Engineer: The target is a type II toxin-antitoxin system RelE/ParE family toxin: MAKDPQVPRPTRKSEYTIVFASEGARKGWQDLAATIRGPLADTWDFLIRTPTERTPTNYPLKGEELGIITRAGTRHVRWQHKPTARGDARIWFYVAGQTVFLEQVHTRHPNQTK

The starting antibody Fv, numbered sequentially along each chain, is: VH: EVQLLESGGGLVQPGGSLRLSCAASGFTFSDRYTSWVRQAPGKGLELVSDISNTVVDSATYYSDSVKDRFTISRDDSKNTLYLQMNSLRAEDTAVYYCTVEKHNALAYWGQGTLVTVSS VL: DIQLTQSPSSLSASVGDRVTITCRASQSVDILGKTLLHWYQQKPGKAPKLLIYRASSLQSGVPSRFSGSGSGTDFTLTISSLQPEDFATYYCQHYSFMDATFGGGTKVEIK

Folding the sequences together gives this model.
Amino acid sequence: MAKDPQVPRPTRKSEYTIVFASEGARKGWQDLAATIRGPLADTWDFLIRTPTERTPTNYPLKGEELGIITRAGTRHVRWQHKPTARGDARIWFYVAGQTVFLEQVHTRHPNQTK
Amino acid sequence: EVQLLESGGGLVQPGGSLRLSCAASGFTFSDRYTSWVRQAPGKGLELVSDISNTVVDSATYYSDSVKDRFTISRDDSKNTLYLQMNSLRAEDTAVYYCTVEKHNALAYWGQGTLVTVSS
Amino acid sequence: DIQLTQSPSSLSASVGDRVTITCRASQSVDILGKTLLHWYQQKPGKAPKLLIYRASSLQSGVPSRFSGSGSGTDFTLTISSLQPEDFATYYCQHYSFMDATFGGGTKVEIK
Repeated sequence: MAKDPQVPRPTRKSEYTIVFASEGARKGWQDLAATIRGPLADTWDFLIRTPTERTPTNYPLKGEELGIITRAGTRHVRWQHKPTARGDARIWFYVAGQTVFLEQVHTRHPNQTK
Repeated sequence: EVQLLESGGGLVQPGGSLRLSCAASGFTFSDRYTSWVRQAPGKGLELVSDISNTVVDSATYYSDSVKDRFTISRDDSKNTLYLQMNSLRAEDTAVYYCTVEKHNALAYWGQGTLVTVSS
Repeated sequence: DIQLTQSPSSLSASVGDRVTITCRASQSVDILGKTLLHWYQQKPGKAPKLLIYRASSLQSGVPSRFSGSGSGTDFTLTISSLQPEDFATYYCQHYSFMDATFGGGTKVEIK
């Protein structure tokens, strides 16, 4: 045990749990934590409190192919979150019950060429 | 074969109301995202409103130019899309098209119905 | 909001010419590995018709002289050999998480 143990953060009953739903999400999240720590902390707070609130940076994707994700026979709304308004980072997720499932975390614009 | 047939256009005075309908056939209407797109005479294309399917609780979008005056709705039992237009203005004069999404594009279009708002 | 800027706004060309129209997006239109930029043709007095979806996929029934390319923010519609029936206005379009945005259009006139 550390010499000065950290006080555990209490949680509210209304808070969501965030989990990784893919290896890409885990890896991308680690990259964002290293590069945009502040905005990612704001993203965490947003996702645990109001993950399905529509804002200029948090919005459901449109269209049947992109707007809906199927897991274990259940269809869910796919959401996009931008941790920064002008940045290239994207978080794609869905919500089931009280859990936010991070499907993919993208750290760079896809058209980066070799 | 996909068919979209708009109706309900016409001549109306400023401040008036119209209800547009779009009868759809040839696909599973309840699965699709549907939209109204308008084109003023001699102008480009403008999304007016869209409505999702029931998985996304028939969520709606309105352009700023029509927000609070127009209401999009759908009746999946009748395969019909609606646009209720209230407080009409001269700048709402346009051909109104019903459209259906596929592959994230507006893949299917009706022939349009003309709305003219004039004194 | 994503803004789409088309160029040129109009052009005149002869039958048989190669025609290139560009569309630039203010932000990337790539989402989950898909490029959400589409091209439409509209002839006078008619409804728009989808030509190219997702930047480069040719819609069924569209002649192979039409092609699309690009990713991210810069896109091109090409007509390899212009035909008399190709005079029309061409629009690019992005159907995104917030709205659908159309470019201003490019009017193609046949000399």

Analyst: Every structure and binding effect discussed here is inferred by computation, not measured.

Engineer: The first design has two swaps in CDR-L3, light Ser96 to Gly and light Phe97 to Ser. Ser96 grazes target Lys62, and Phe97 rests on target Tyr59 and Leu61. Would the pair count as affinity-maturing?

Analyst: Yes, predicted affinity rises, and both swaps are kept. Gly96 forms a backbone-to-backbone hydrogen bond with target Lys62, while Ser97 retains only the Tyr59 contact. Glycine's flexibility may let the loop reach that bond, but neither swap can be credited alone.

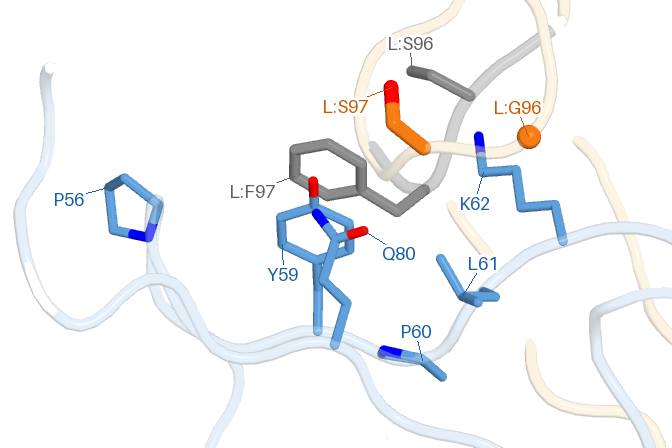
Light Ser96 to Gly and Phe97 to Ser near target Tyr59, Leu61 and Lys62, with old side chains gray, new ones orange and target residues blue. These views use one predicted model apiece and draw its polar contacts as dashes; a bond that most other predictions lack is treated as absent in the text.

Engineer: Heavy Tyr33, in CDR-H1, lies against the target loop of Lys62, Gly63 and Glu64. Is heavy Tyr33 to Asn likely to strengthen binding?

Analyst: No, it is predicted to weaken it, so Tyr33 stays. Asn33 only brushes Gly63 and Glu64, and heavy Asp50 no longer packs against target Lys62. The broad ring probably covers this loop in a way a short amide cannot.

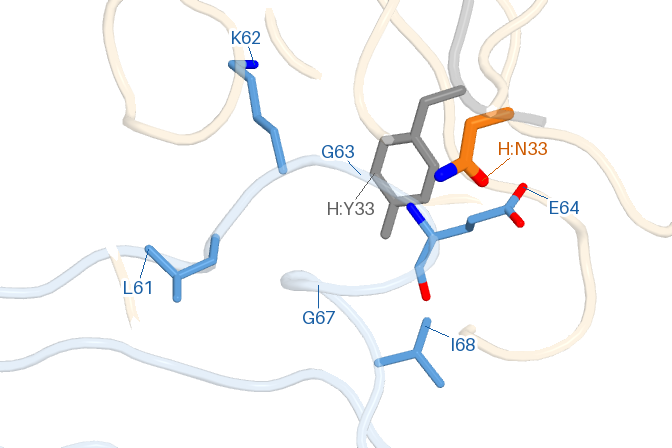
Heavy Tyr33 to Asn beside target Lys62, Gly63 and Glu64.

Engineer: Light Leu36, in CDR-L1, sits against target Leu66. Suppose I say light Leu36 to Val would impair recognition. True?

Analyst: Not true. Predicted recognition improves, and Val36 joins the best design so far. It hardly reaches Leu66, but light Ala100 now meets target Lys62, and heavy Val56 takes over target Ile68 from heavy Val55. The smaller side chain may let the surfaces settle differently, though the contacts offer no clear explanation.

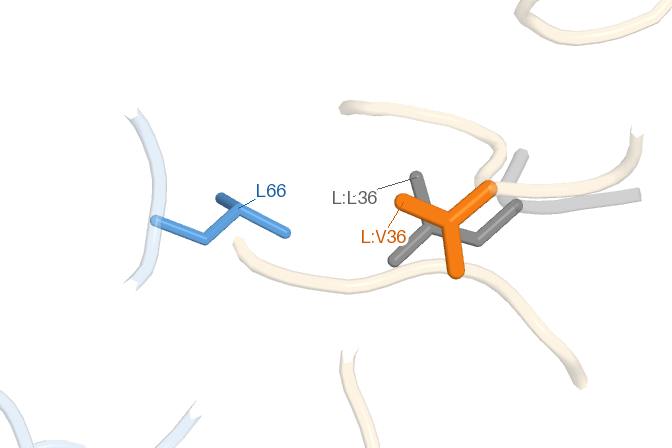
Light Leu36 to Val next to target Leu66.

Engineer: Heavy His103, in CDR-H3, hydrogen-bonds to target Glu65. Does heavy His103 to Asn outperform the best design so far?

Analyst: No, their predicted binding is alike, and His103 remains. Asn103 has no stable contact with the target, but light Lys34 gains a salt bridge to Glu65. That may offset the lost bond by giving the carboxylate another partner.

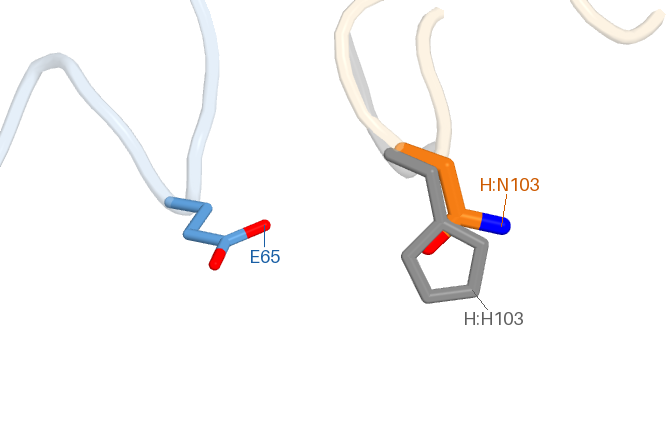
Heavy His103 to Asn near target Glu65.

Engineer: Light Met98, in CDR-L3, leans on target Tyr59. Can light Met98 to Lys out-bind the best design so far?

Analyst: Yes, in the predictions it can, and Lys98 is carried forward. It packs against both target Pro56 and Tyr59. Heavy Val55 regains target Ile68 and heavy Asn104 hydrogen-bonds to the target Lys62 backbone, while light Ser97 leaves Tyr59. Lysine's hydrocarbon stem can plausibly lie along the two rings while its charged tip stays in water.

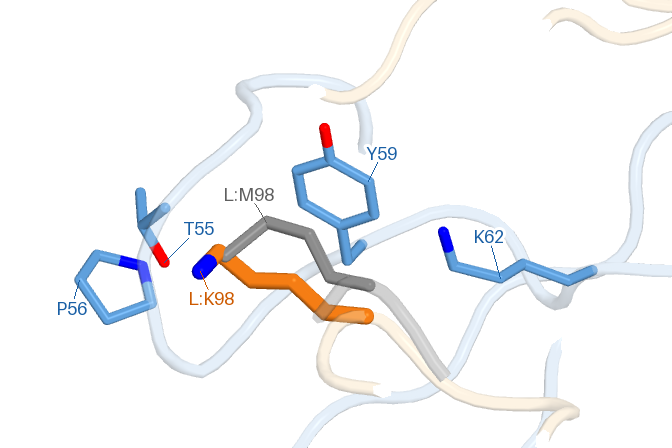
Light Met98 to Lys beside target Pro56 and Tyr59.

Engineer: Heavy Val55, in CDR-H2, touches target Ile68 and Arg75. Does heavy Val55 to Met weaken or strengthen the grip?

Analyst: Neither, the modelled grip is essentially unchanged, and Val55 stays. Met55 merely skims Arg75 and misses Ile68. Losing that packing at no evident cost suggests this position contributes little.

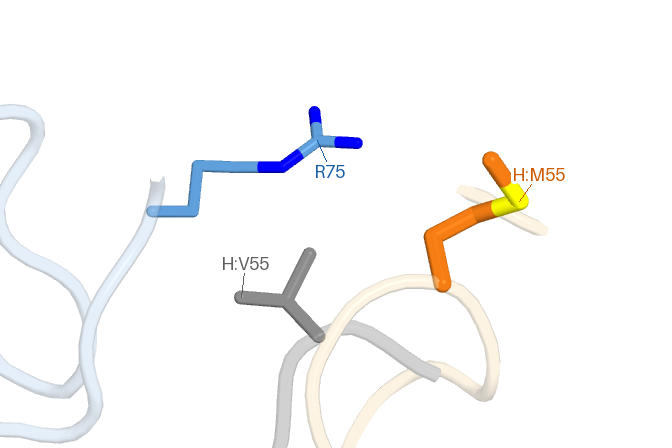
Heavy Val55 to Met near target Arg75, with the old binder overlaid on the new pose.

Engineer: Light Tyr95, in CDR-L3, packs against target Lys62. Would light Tyr95 to Gln mature affinity?

Analyst: No, computed affinity stays flat, so Tyr95 is retained. Gln95 still lies against Lys62. Light Ser97 picks up target Leu61 and hydrogen bonds to target Lys62 and Gln80, while heavy Asn104 loses its bond to Lys62 and heavy Val55 loses target Ile68. These changes may cancel, and a ring seems optional here.

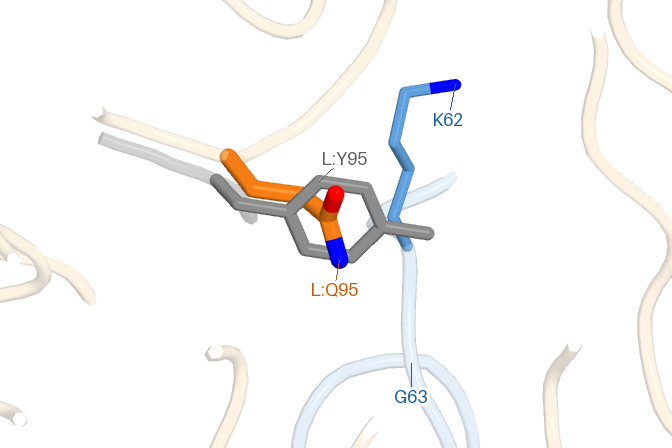
Light Tyr95 to Gln beside target Lys62 and Gly63.

Engineer: Next come heavy Tyr33 to Lys and heavy Glu101 to Asp. Tyr33 covers target Lys62 through Glu64, while Glu101, in CDR-H3, touches Gly63 and hydrogen-bonds to the Glu64 backbone. Are they likely to strengthen binding?

Analyst: No, weaker binding is expected, and neither is kept. The pose shifts. Lys33 contacts target Gly63, Glu64 and Ile68 but not Lys62. Asp101 keeps the backbone bond, yet its negative charge sits close to that of Glu64. Either the missing ring or the repulsion could be responsible.

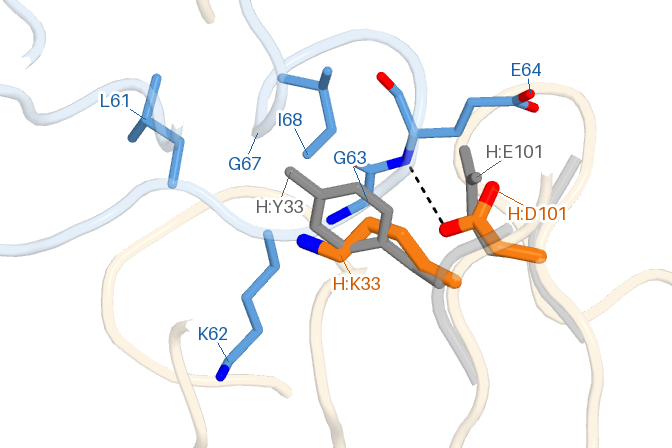
Heavy Tyr33 to Lys and Glu101 to Asp near target Lys62, Gly63, Glu64 and Ile68, with the old binder overlaid on the new pose.

Engineer: Take heavy Tyr33 to Asp with light Ser28 to Thr. Tyr33 spans that same target loop, and Ser28, in CDR-L1, just reaches target Arg90. The claim is that this pair would impair recognition. True?

Analyst: True, predicted recognition suffers, and the design is set aside. Asp33 touches target Gly63 and bonds to its backbone, but gives up Lys62 and Glu64. Thr28 gains packing and a backbone hydrogen bond with target Asp88, while light Lys34 leaves target Leu66. The missing ring is the likelier cause, though this pair alone cannot establish that.

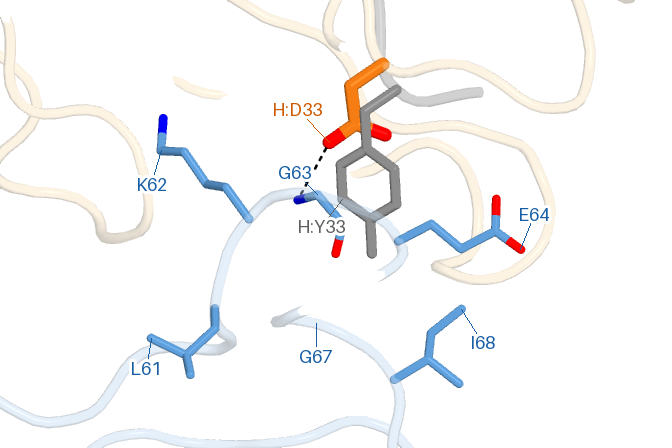
Heavy Tyr33 to Asp beside target Lys62, Gly63 and Glu64.

Engineer: Now heavy Val55 to Arg with light Ser28 to Ile. Val55 rests on target Ile68 and Arg75, and Ser28 grazes target Arg90. Does this outperform the best design so far?

Analyst: No, they are predicted to perform alike, so neither swap is adopted. Arg55 loses the packing and brings a positive charge near Arg75. Ile28 contacts target Asp88, Arg90 and His106, with a backbone hydrogen bond to Asp88, and light Asp99 gains a salt bridge to target Lys82. The gains might balance the repulsion, or both sites might matter little.

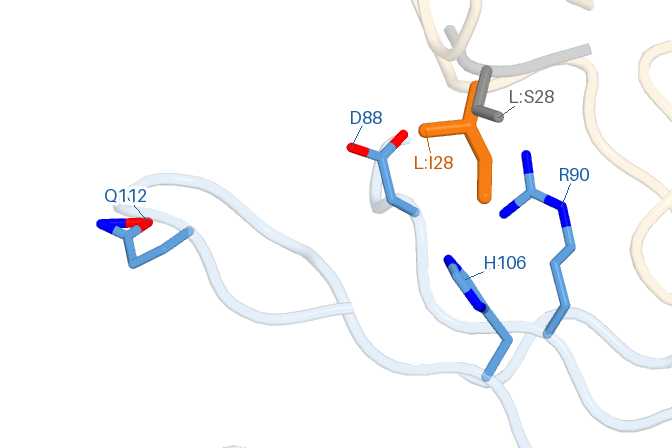
Light Ser28 to Ile among target Asp88, Arg90 and His106.

Engineer: What about light Ser28 to Thr alone, replacing that faint contact with target Arg90? Can it out-bind the best design so far?

Analyst: No, the prediction is a tie, and Ser28 stays. Thr28 again packs and hydrogen-bonds with target Asp88, and light Gln27 reaches target Ala85 and Arg86, without evident benefit. Since this swap is neutral alone, the earlier loss probably came from heavy Tyr33 to Asp.

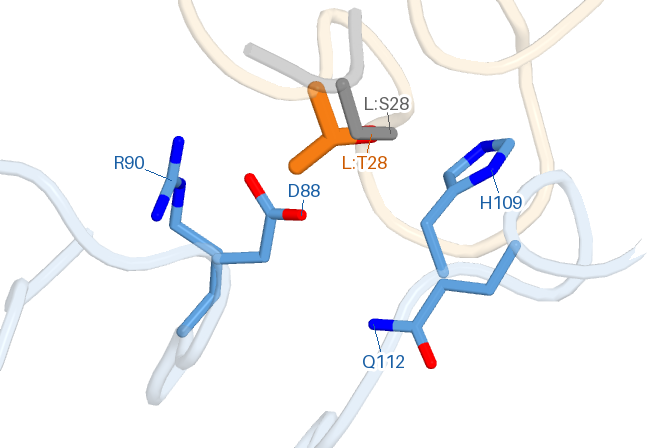
Light Ser28 to Thr near target Asp88 and Arg90.

Engineer: Consider heavy Tyr33 to Glu with light Gly96 to Leu. Tyr33 lies over target Lys62 through Glu64, and Gly96 shares a backbone hydrogen bond with Lys62. Does the grip weaken or strengthen?

Analyst: The predicted grip weakens greatly, and both swaps are discarded. Glu33 touches Lys62 and bonds to the Gly63 backbone, but loses Glu64. Leu96 lacks the backbone bond and only brushes target Tyr59, Leu61 and Lys62, while light Lys98 leaves target Pro56. Disturbing two holds on one loop may explain the size of the drop, though their shares are unknown.

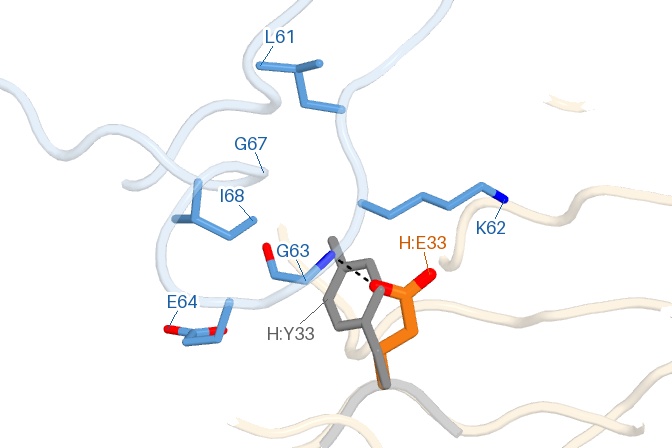
Heavy Tyr33 to Glu beside target Lys62, Gly63 and Glu64.

Engineer: Heavy Val56, in CDR-H2, nestles against target Ile68 and Val77. Would heavy Val56 to Ile be affinity-maturing?

Analyst: No, predicted affinity holds level, and Val56 remains. Ile56 touches the same two residues, while heavy Val55 loses Ile68. This hydrophobic patch apparently accepts either branched side chain, with no reward for the extra carbon.

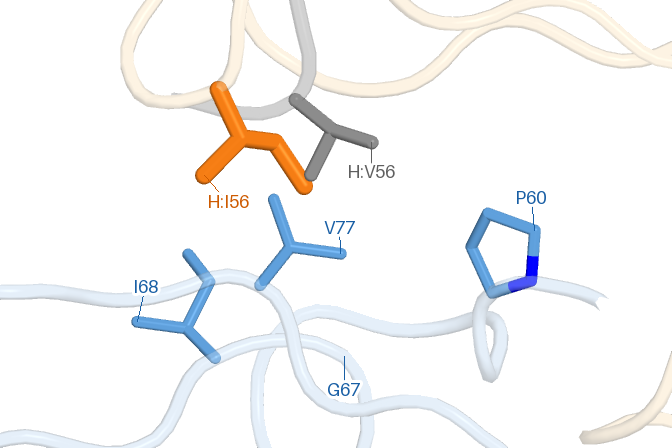
Heavy Val56 to Ile against target Ile68 and Val77.

Engineer: Light Lys98 lies along target Pro56 and Tyr59. Is light Lys98 to Arg likely to strengthen binding?

Analyst: No, it is predicted to be neutral, so Lys98 stays. Arg98 keeps both contacts and adds a backbone hydrogen bond with target Lys62. Both residues offer a long stem with a positive tip, which may be why they serve equally well.

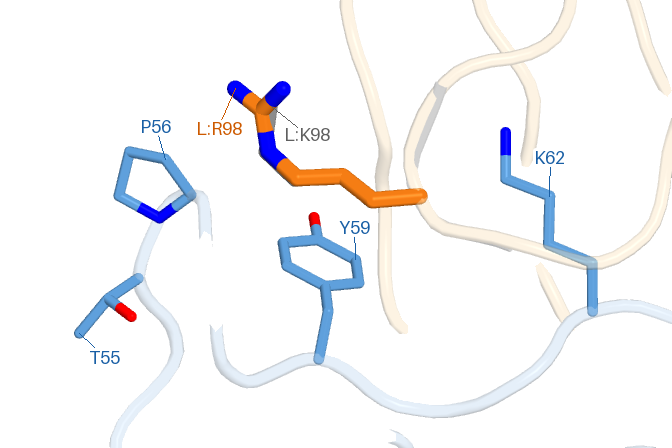
Light Lys98 to Arg beside target Pro56, Tyr59 and Lys62.

Engineer: Heavy Asn104, in CDR-H3, hydrogen-bonds to the target Lys62 backbone and touches target Leu66. Is it true that heavy Asn104 to Ser would impair recognition?

Analyst: Not true. Modelled recognition stays steady, and Asn104 is retained. Ser104 loses the bond and scarcely meets Leu66, which light Lys34 also leaves. The bond seems dispensable, perhaps because other residues still hold Lys62.

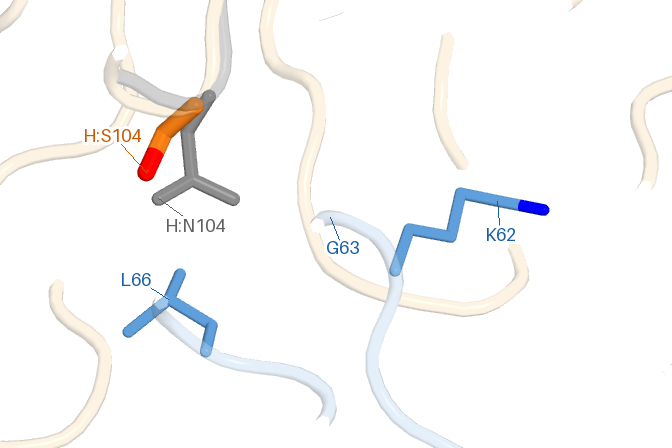
Heavy Asn104 to Ser near target Lys62 and Leu66.

Engineer: Take heavy Val55 to Tyr with light Gln27 to Met. Val55 contacts target Ile68 and Arg75, and Gln27, in CDR-L1, hydrogen-bonds to target Lys82 and Arg90. Does the pair outperform the best design so far?

Analyst: No, computed binding is about the same, and neither is taken up. Tyr55 keeps both contacts and adds a hydrogen bond to Arg75. Met27 loses both bonds and only skims target Ala85 through Asp88 and Arg90. A gain may be masking a loss, or both positions may be tolerant.

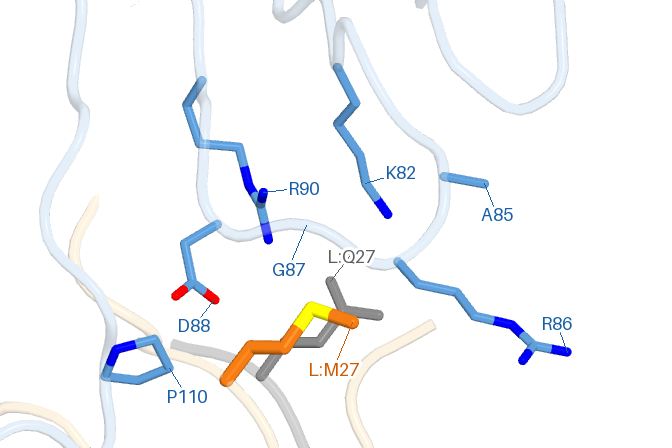
Light Gln27 to Met near target Lys82, Ala85 through Asp88, and Arg90.

Engineer: Which design is best overall, and what does this target want?

Analyst: The best carries four light-chain swaps: Leu36 to Val, Ser96 to Gly, Phe97 to Ser and Met98 to Lys. It is predicted to bind far better than the start, with a confidently modelled interface. Its sequence is: VH: EVQLLESGGGLVQPGGSLRLSCAASGFTFSDRYTSWVRQAPGKGLELVSDISNTVVDSATYYSDSVKDRFTISRDDSKNTLYLQMNSLRAEDTAVYYCTVEKHNALAYWGQGTLVTVSS VL: DIQLTQSPSSLSASVGDRVTITCRASQSVDILGKTVLHWYQQKPGKAPKLLIYRASSLQSGVPSRFSGSGSGTDFTLTISSLQPEDFATYYCQHYGSKDATFGGGTKVEIK

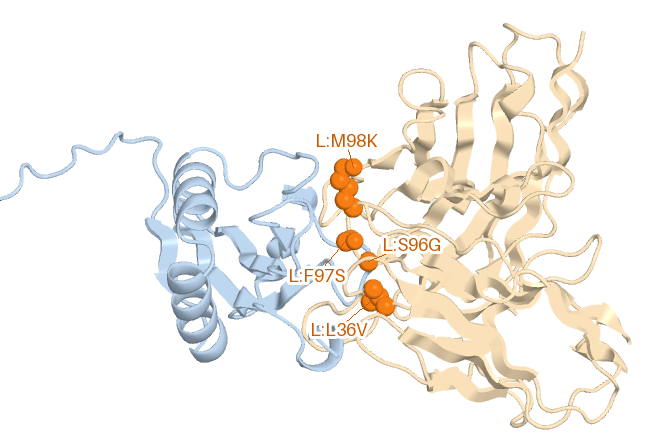
The whole final complex, with the target pale blue, the binder pale orange and side chains that differ from the start shown as orange spheres.

The predictions favor a close hold on the target loop from Lys62 to Leu66: heavy Tyr33's ring across it, and light Gly96, introduced together with Ser97, bonding to its backbone. They also favor the smaller Val at light 36, Lys or Arg at light 98 along target Pro56 and Tyr59, and Val or Ile at heavy 56 on target Ile68 and Val77.

Other modelled contacts go untested by swaps. Heavy Asp50, heavy Arg32 and light Arg54 form salt bridges with target Lys62, Glu64 and Glu65 respectively, and light Ile31 and Leu32 pack against target Trp92.

Heavy 55, 103 and 104 and light 27, 28 and 95 appear tolerant, and extra contacts there bring no predicted gain. The predictions argue against trading heavy Tyr33 for a short polar or charged side chain, above all together with bulk at light 96.